User: The target is a MarR family transcriptional regulator from Clostridiaceae, possibly just one domain of it, and the binder is a 93-residue minibinder.

Target sequence: MGKREKMQDAGENILGMTILMHSKFVNFHTISKTCEVPQSYVRVLFILKKFREMTMSEMAKIMVISKPNLTPVIDRLILDGYVERKPGPKDRRKLVISLTDAGRAYLEEVEQKVKGHTADKLESLSEEDLTDLKNASQKIIEIIRKLK

Starting binder sequence: GFEEVERILEDHTSEVLEDDPDEEITVRARLVFEDDEGLVIYAVVYRRDGDDEEKIFLLGFQFDEEEIENPDLTLADLVRRRLKNGDHDVIFQ

Computed backbone of the complex, before any changes:
């Protein structure tokens, strides 16, 4: 089997694995149901944890949502005290959104519930399957870290 | 890359969703399957990003069986609502 065929096979497996991890393991829909909050809420909170702050336009691009449709989500998060909107440090004409202290605390609660839900999914596996999962995932991580 | 994603998804999809012309977004639902927890749809979404650049996303939408069996809503209606509200996952870009 040539290198191009190996690349093709690996790519198909990676895509299939990504879809399976999403459908069977953890995704924002699962988080939304477990925490009883809108999926868009948790998406915004997790993005702001990673990037600290950004404009509305930047957030809309990351979420793959229109800016007019993002506005009510952000407005609701501001009303609930989890997000704040302020003029940007580099350009005061641009509004920047970021987490409040309450938003960070709330996200920690969400993360704990997700951690528990993830552990519950793993309980359905046998000890042999858990060992295989550990070994296979470690190998995948080692290889992926070689990517530039 | 995305060409292989589109090929795999095209084998399973039967529906084309309408664009939002103001946002230059085209949505196609490509993979529909059901598991113990409901129906999952994966859609390839095309979006212009800046001057003539086109970005392709793989989005995931999950629905409970009760949502799917609602006779007042088509599958396209359900996906459109989730996309509009930001209630979807970005799987790949």
């Amino acid at each position: 089997m040539g290198k191009r065929e190996k690349m093709q096979d690996a790519g198909e497996n990676i895509l299939g694995m990504t879809i399976l991890m999403h459908s069977k393991f953890v995704n924002f829909h699962t988080i939304s149901k477990t925490c009883e909050v809108p999926q868009s809420y948790v998406r915004v909170l997790f993005i702001l944890k990673k990037f600290r702050e950004m404009t509305m336009s930047e957030m809309a691009k990351i979420m793959v949502i229109s800016k007019p449709n993002l506005t009510p989500v952000i407005d609701r998060l501001i009303l609930d005290g989890y997000v704040e909107r302020k003029p940007g440090p580099k350009d005061r004409r641009k509004l920047v959104i970021s987490l409040t202290d309450a938003g960070r605390a709330y996200l920690e609660e969400v993360e704990q519930k997700v951690k528990g839900h993830t552990a519950d999914k793993l309980e359905s596996l046998s000890e042999e399957d858990l060992t295989d999962l550990k070994n296979a995932s470690q190998k995948i991580i080692e290889i992926i870290r070689k990517l530039k | 890359g995305f060409e292989e994603v589109e090929r795999i998804l095209e084998d399973h999809t039967s529906e084309v969703l309408e664009d939002d012309p103001d946002e230059e977004i085209t949505v196609r639902a490509r993979l529909v399957f059901e598991d113990d927890e409901g129906l999952v749809i994966y859609a390839v979404v095309y979006r212009r990003d800046g001057d003539d650049e086109e970005k392709i996303f793989l989005l995931g939408f999950q629905f409970d069986e009760e949502e799917i069996e609602n006779p007042d809503l088509t599958l396209a209606d359900l996906v459109r609502r989730r996309l509009k509200n930001g209630d979807h996952d970005v799987i790949f870009q």

What is the site like?

Advisor: It is mostly helical, with hydrophobic target residues such as L15, I19 and V64 alongside polar ones such as H22, Q39 and R43. The starting binder, our current lead, meets it mainly through its strands and the loop from G86 to H88. Every structure and binding effect here is computed rather than measured.

User: Does D87->S make the binder stick better to the target?

Advisor: No, predicted binding stays roughly where it was. In the binder's loop, serine still rests against target Q39 but lacks aspartate's hydrogen bond to the target S40 backbone. Binder D49 also loses its salt bridge to target K61, so neither link seems essential. The current lead stays.

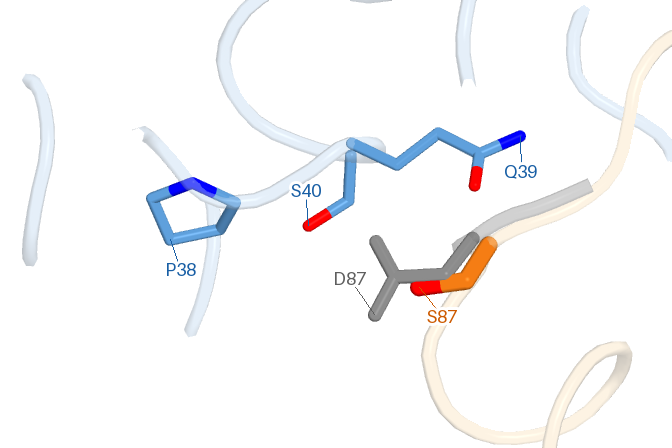
D87->S beside target P38, Q39 and S40, with the old side chain gray, the new one orange and target residues blue. In every panel, a dashed line is a polar contact in that particular model; the text goes by what most predictions agree on, which may be fewer bonds.

User: Which direction does binding move with E18->A and G60->A?

Advisor: Upward, in the prediction, and this variant becomes the current lead. Binder loop position 18 has no stable target contact either way, while position 60 in strand 3 only grazes target H22. Elsewhere, binder D87 gains a hydrogen bond to target S40, and binder F92 meets target T18. Alanine may steady the strand better than flexible glycine, but neither change can be credited alone.

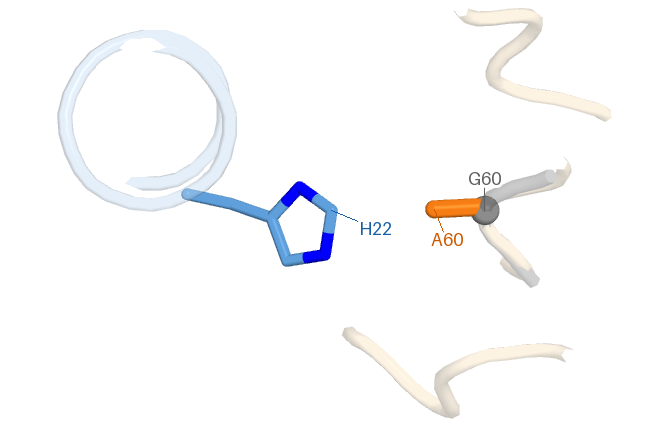
G60->A beside target H22.

User: Classify the variant with E4->R and Q62->R as affinity-enhancing, affinity-reducing or neutral.

Advisor: It is predicted to be affinity-reducing and is dropped. Binder position 4, in helix 1, has no lasting contact before or after. In strand 3, arginine still lies against target H29 but loses glutamine's hydrogen bond to target N27. Binder E23 also leaves target S66, and binder D87 loses its new bond to target S40.

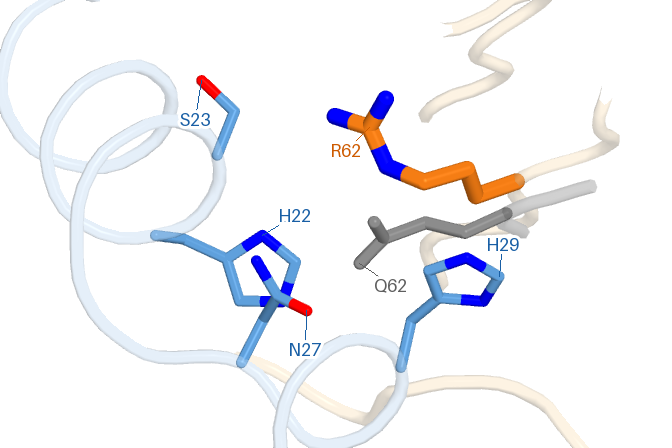
Q62->R with target H22, S23, N27 and H29.

User: Do F57->R and I91->K improve the binder's grip?

Advisor: No, they make predicted binding far worse, and both are discarded. In the current lead, F57 in strand 3 covers target V64, and I91 in strand 4 leans on target H22. The variant cannot be placed reliably, so its contacts are unknown. Burying charges where hydrophobic side chains sat is a plausible cost.

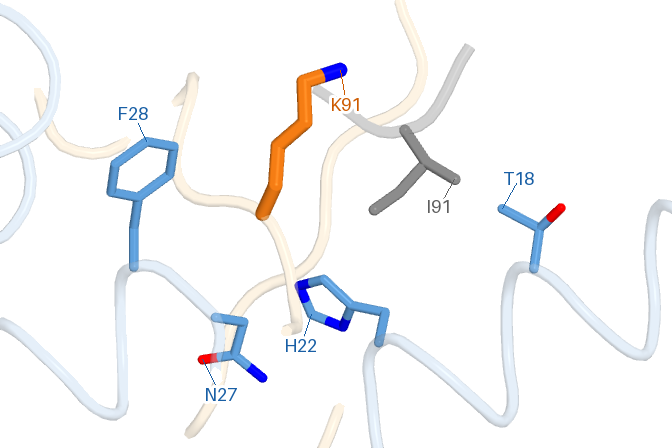
I91->K laid onto the earlier design's pose, with target T18, H22, N27 and F28.

User: Which way does binding go with K84->L?

Advisor: Downward, as modelled, so K84 stays. This lysine in binder helix 3 rests against target N69, whereas leucine makes a backbone hydrogen bond to it. A long side chain with a polar tip may suit that asparagine better than a branched, greasy one.

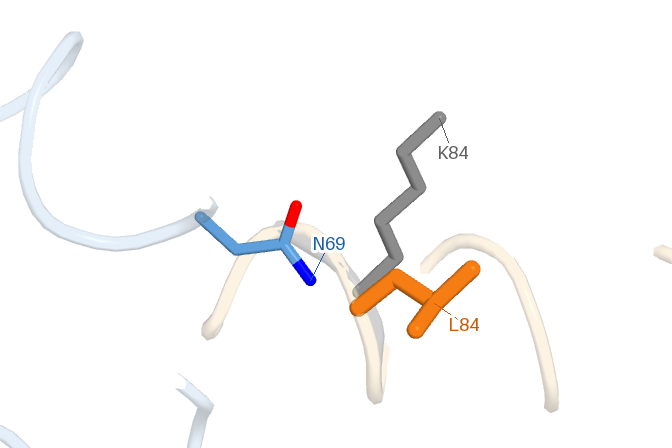
K84->L beside target N69.

User: How would you classify A60->V with G86->H?

Advisor: As affinity-reducing in the prediction, so neither is kept. Binder V60 reaches target I19, while H86 lies against target I65 and N69, giving up glycine's backbone hydrogen bond to target R43. The binder shifts, bringing helix 1 onto target V64 and I65 and parting binder Y42 from target H22. The added bulk may not fit the earlier arrangement.

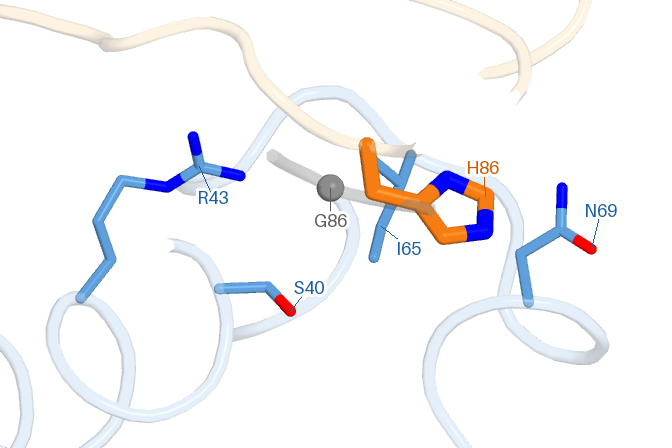
G86->H with target S40, R43, I65 and N69.

User: Does the binder hold on better with E4->K and G86->M?

Advisor: No, computed binding is much worse, and the current lead stands. No dependable pose emerges. Binder E4 has no stable contact to lose, whereas the G86 backbone bonds to target R43. That loop may need glycine's small size and flexibility, though neither variant at position 86 isolates it.

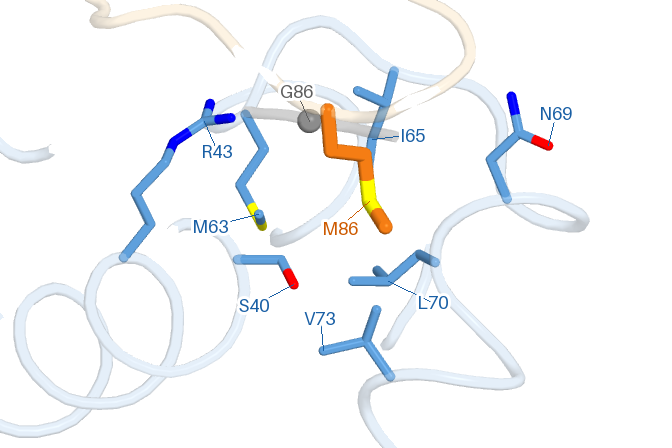
G86->M among target residues including S40, R43, I65 and N69.

User: Where do D89->H and V90->F take binding?

Advisor: Sharply downward, by prediction, with no trustworthy pose, so both are dropped. In binder strand 4, D89 hydrogen-bonds to target H22, Q39 and the F28 backbone, while binder V90 touches target V64. Histidine probably cannot reproduce that network, and phenylalanine may crowd its surroundings.

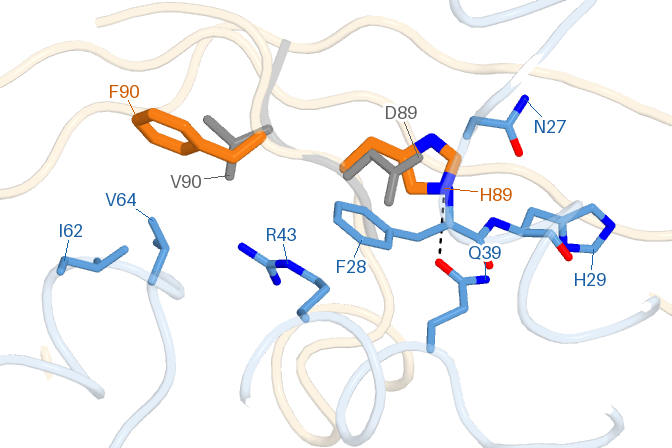
D89->H and V90->F with target residues including F28, Q39, R43 and V64.

User: Is Q62->Y affinity-enhancing, affinity-reducing or neutral?

Advisor: Affinity-reducing, as computed, so Q62 remains. Tyrosine lies against target N27 and H29 but lacks glutamine's hydrogen bond to N27. Other losses include the salt bridge from binder D64 to target K33. Together with the arginine variant, this suggests a compact amide fits here better than a larger group.

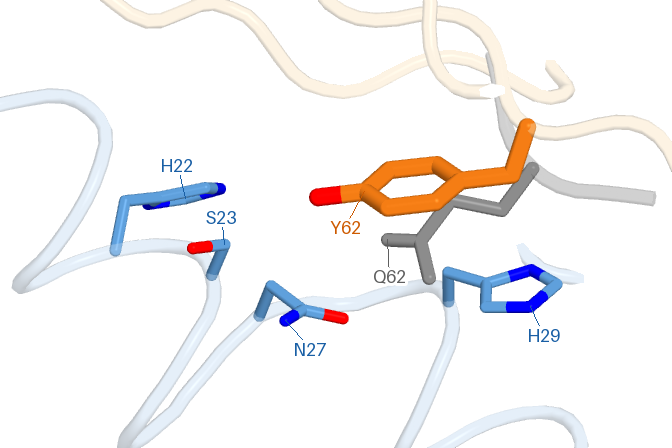
Q62->Y with target H22, S23, N27 and H29.

User: Do F57->Y and R82->K make the binder stick better?

Advisor: Yes, they improve predicted binding and join the current lead. Binder Y57 keeps an aromatic ring on target V64, and position 82 in helix 3 has no persistent contact either way. Two hydrogen bonds disappear, binder Q62 to target N27 and binder D87 to the target Q39 backbone, so the contacts do not explain the gain.

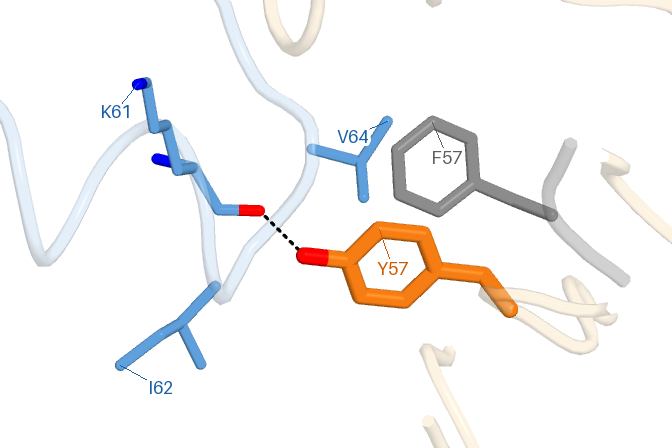
F57->Y with target K61, I62 and V64.

User: Which direction does binding move with Y42->F and N85->Q?

Advisor: Steeply downward in the prediction, and neither is kept. In binder strand 2, phenylalanine still sits against target I19 and H22, but tyrosine's hydrogen bonds to target H22 and the S23 backbone vanish. Binder position 85, in helix 3, retains its backbone bond to target S40. The missing hydroxyl may matter in this pose, though Q85 could share the blame.

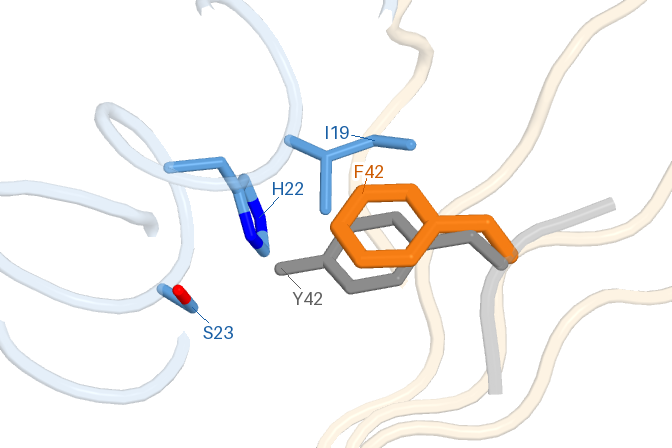
Y42->F with target I19, H22 and S23.

User: Classify the variant carrying L17->A and V44->I.

Advisor: It is expected to be affinity-reducing and is set aside. Shortening L17 in binder helix 1 removes its contact with target K61, and I44 in strand 2 loses valine's contact with target L15. Binder R47 gains hydrogen bonds to the target backbone and binder D49 pairs with target K61, apparently without making up for the lost packing.

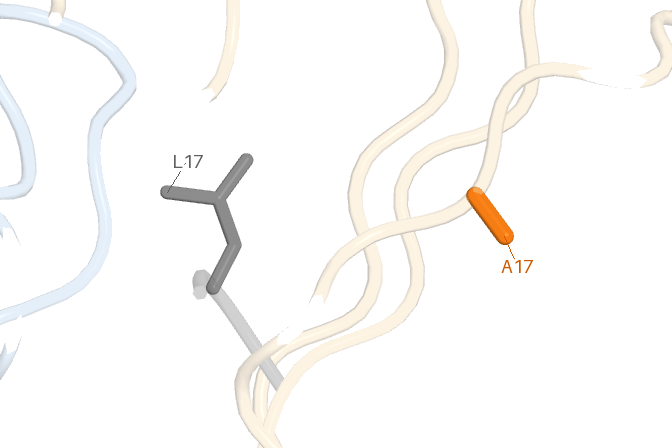
L17->A, with the old binder laid onto the new pose.

User: Do L58->M and D89->H give a tighter hold?

Advisor: No, modelled binding is far worse, so the current lead stays. In binder strand 3, methionine keeps target L15 and I19 but loses T18. Binder H89 merely touches target F28, with all of aspartate's hydrogen bonds gone. Both variants containing H89 fare very badly, which points to that network, although each has a second change.

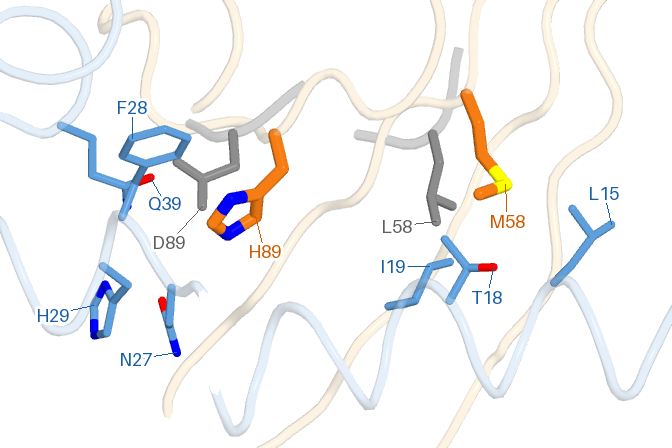
D89->H and L58->M with target residues including L15, T18, I19, F28 and Q39.

User: Which way do L17->F and Y42->V move binding?

Advisor: Downward, as computed, and both are dropped. Binder F17 loses leucine's contact with target K61. Binder V42 keeps target I19 but no longer reaches H22 or S23. The pose shifts and new contacts form, including binder I8 against target L15, which may partly cushion the losses.

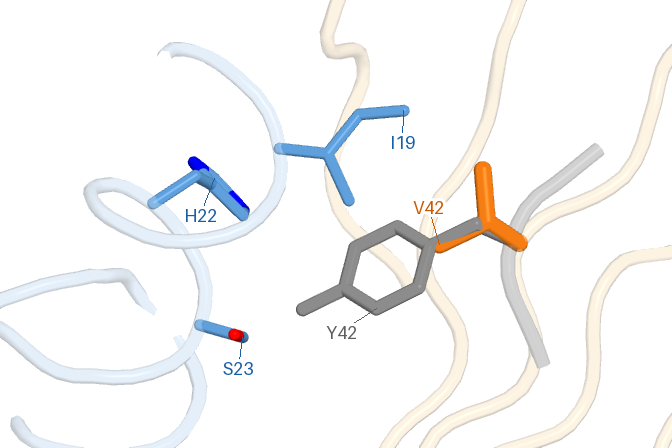
Y42->V with target I19, H22 and S23.

User: What class does D19->R fall into?

Advisor: Affinity-reducing, by prediction, so D19 stays. This binder loop aspartate forms a salt bridge with target K61, while arginine finds no steady partner. Replacing an attractive charge with one that repels lysine is the likely cause.

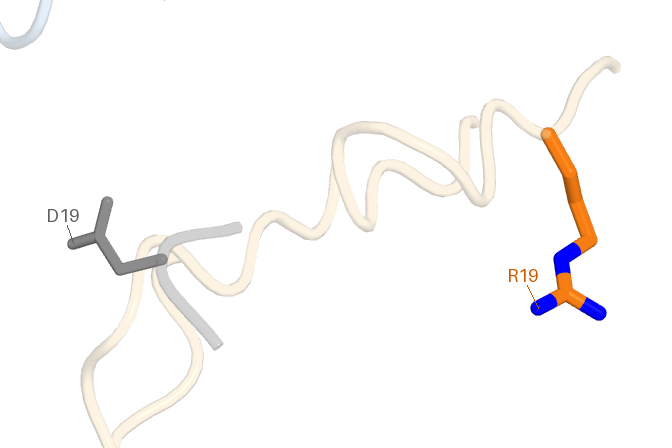
D19->R, with the old binder laid onto the new pose.

User: Does the binder stick better with Y57->L and L83->F?

Advisor: No, predicted binding is worse, and neither carries forward. Binder L57 still touches target V64. In helix 3, F83 now meets V64 too, where leucine only brushes target I65 and N69. Despite extra hydrogen bonds elsewhere, losing the flat ring at 57 or adding bulk at 83 may spoil the fit.

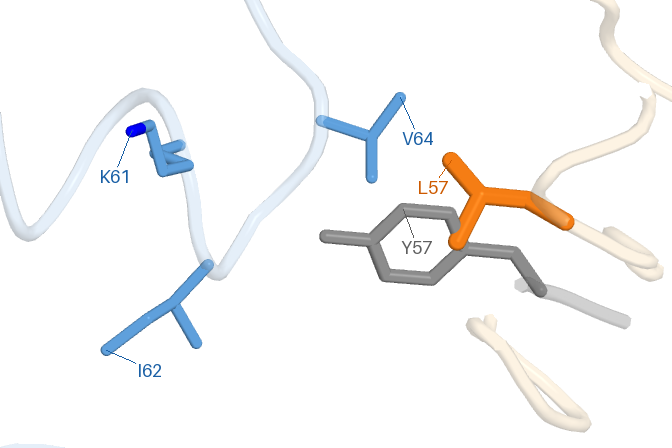
Y57->L with target K61, I62 and V64.

User: In which direction does D49->P move binding?

Advisor: Upward, as modelled, making this the current lead. Neither residue at this binder loop position holds a target contact. Binder F33 and I41 settle onto target I19, while binder Y42 lets go of target I19 and H22, so those Y42 contacts are not indispensable. Binder R48 also approaches the like-charged target K61. Proline may help indirectly by stiffening the loop.

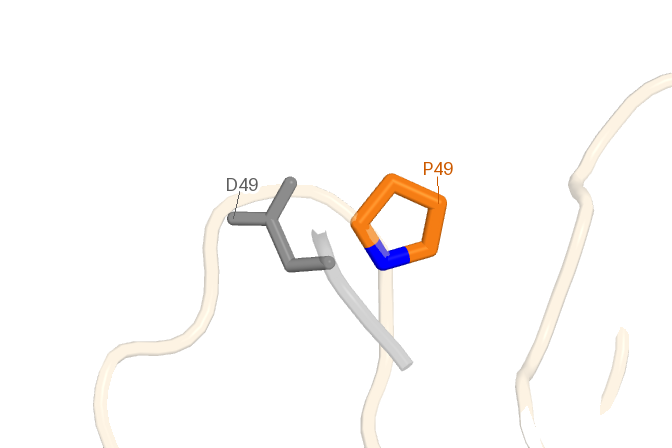
D49->P, with the old binder laid onto the new pose.

User: Classify Y57->F with H88->F.

Advisor: The pair is predicted to be affinity-enhancing and enters the current lead. Binder position 57 returns to phenylalanine, still on target V64. In the loop, F88 gives up histidine's hydrogen bonds to the target M63 and V64 backbones and instead presses against target R43 and V64, its own backbone bonding to Q39 as well as R43. Binder L59 leaves target V64, and binder V90 leaves target M63. A nonpolar ring may suit valine and arginine's long side chain, but neither change is isolated.

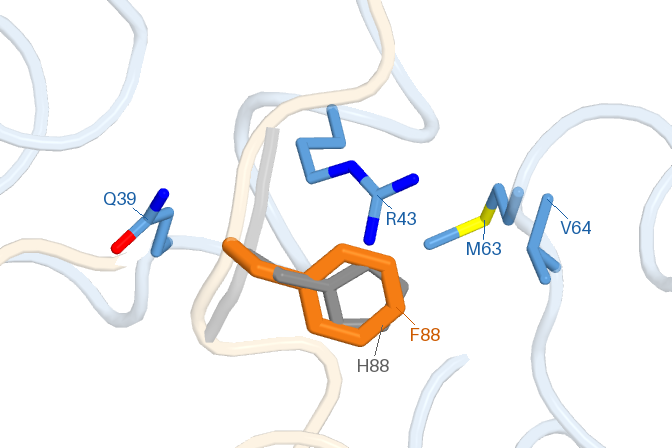
H88->F with target Q39, R43, M63 and V64.

User: Which design is best overall?

Advisor: The current lead, which is predicted to bind far better than the start and has a confidently modelled interface. It carries E18->A, D49->P, G60->A, R82->K and H88->F.

Final binder sequence: GFEEVERILEDHTSEVLADDPDEEITVRARLVFEDDEGLVIYAVVYRRPGDDEEKIFLLAFQFDEEEIENPDLTLADLVRRKLKNGDFDVIFQ

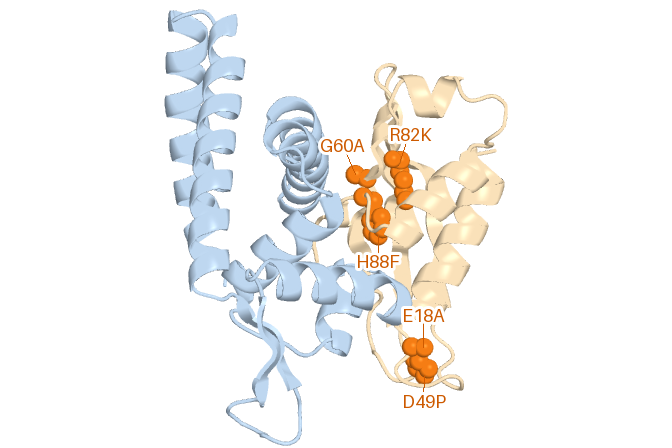
The whole final complex, with the target pale blue, the binder pale orange and side chains that differ from the start as orange spheres.

User: What does this target want from a binder?

Advisor: The predictions favor hydrophobic cover around a polar anchor. Binder D89 supplies that anchor, bonding to target H22, Q39 and F28, with a small G86 nearby presenting its backbone to target R43. Aromatic rings at binder 57 and 88, helped by V16 and V90, surround target V64. Binder F33 and I41 cover target I19, and binder I91 rests on target H22.

Around these, the predictions favor binder L17 and an acidic D19 by target K61, glutamine at binder 62 by target H29, lysine at binder 84 by target N69, and proline in the binder loop at 49.

They disfavor arginine at binder 19, tyrosine at 62 and leucine at 84. With less certainty, because the changes come in pairs, they also argue against charges at 57 and 91, bulk at 86, and replacing Y42 or D89.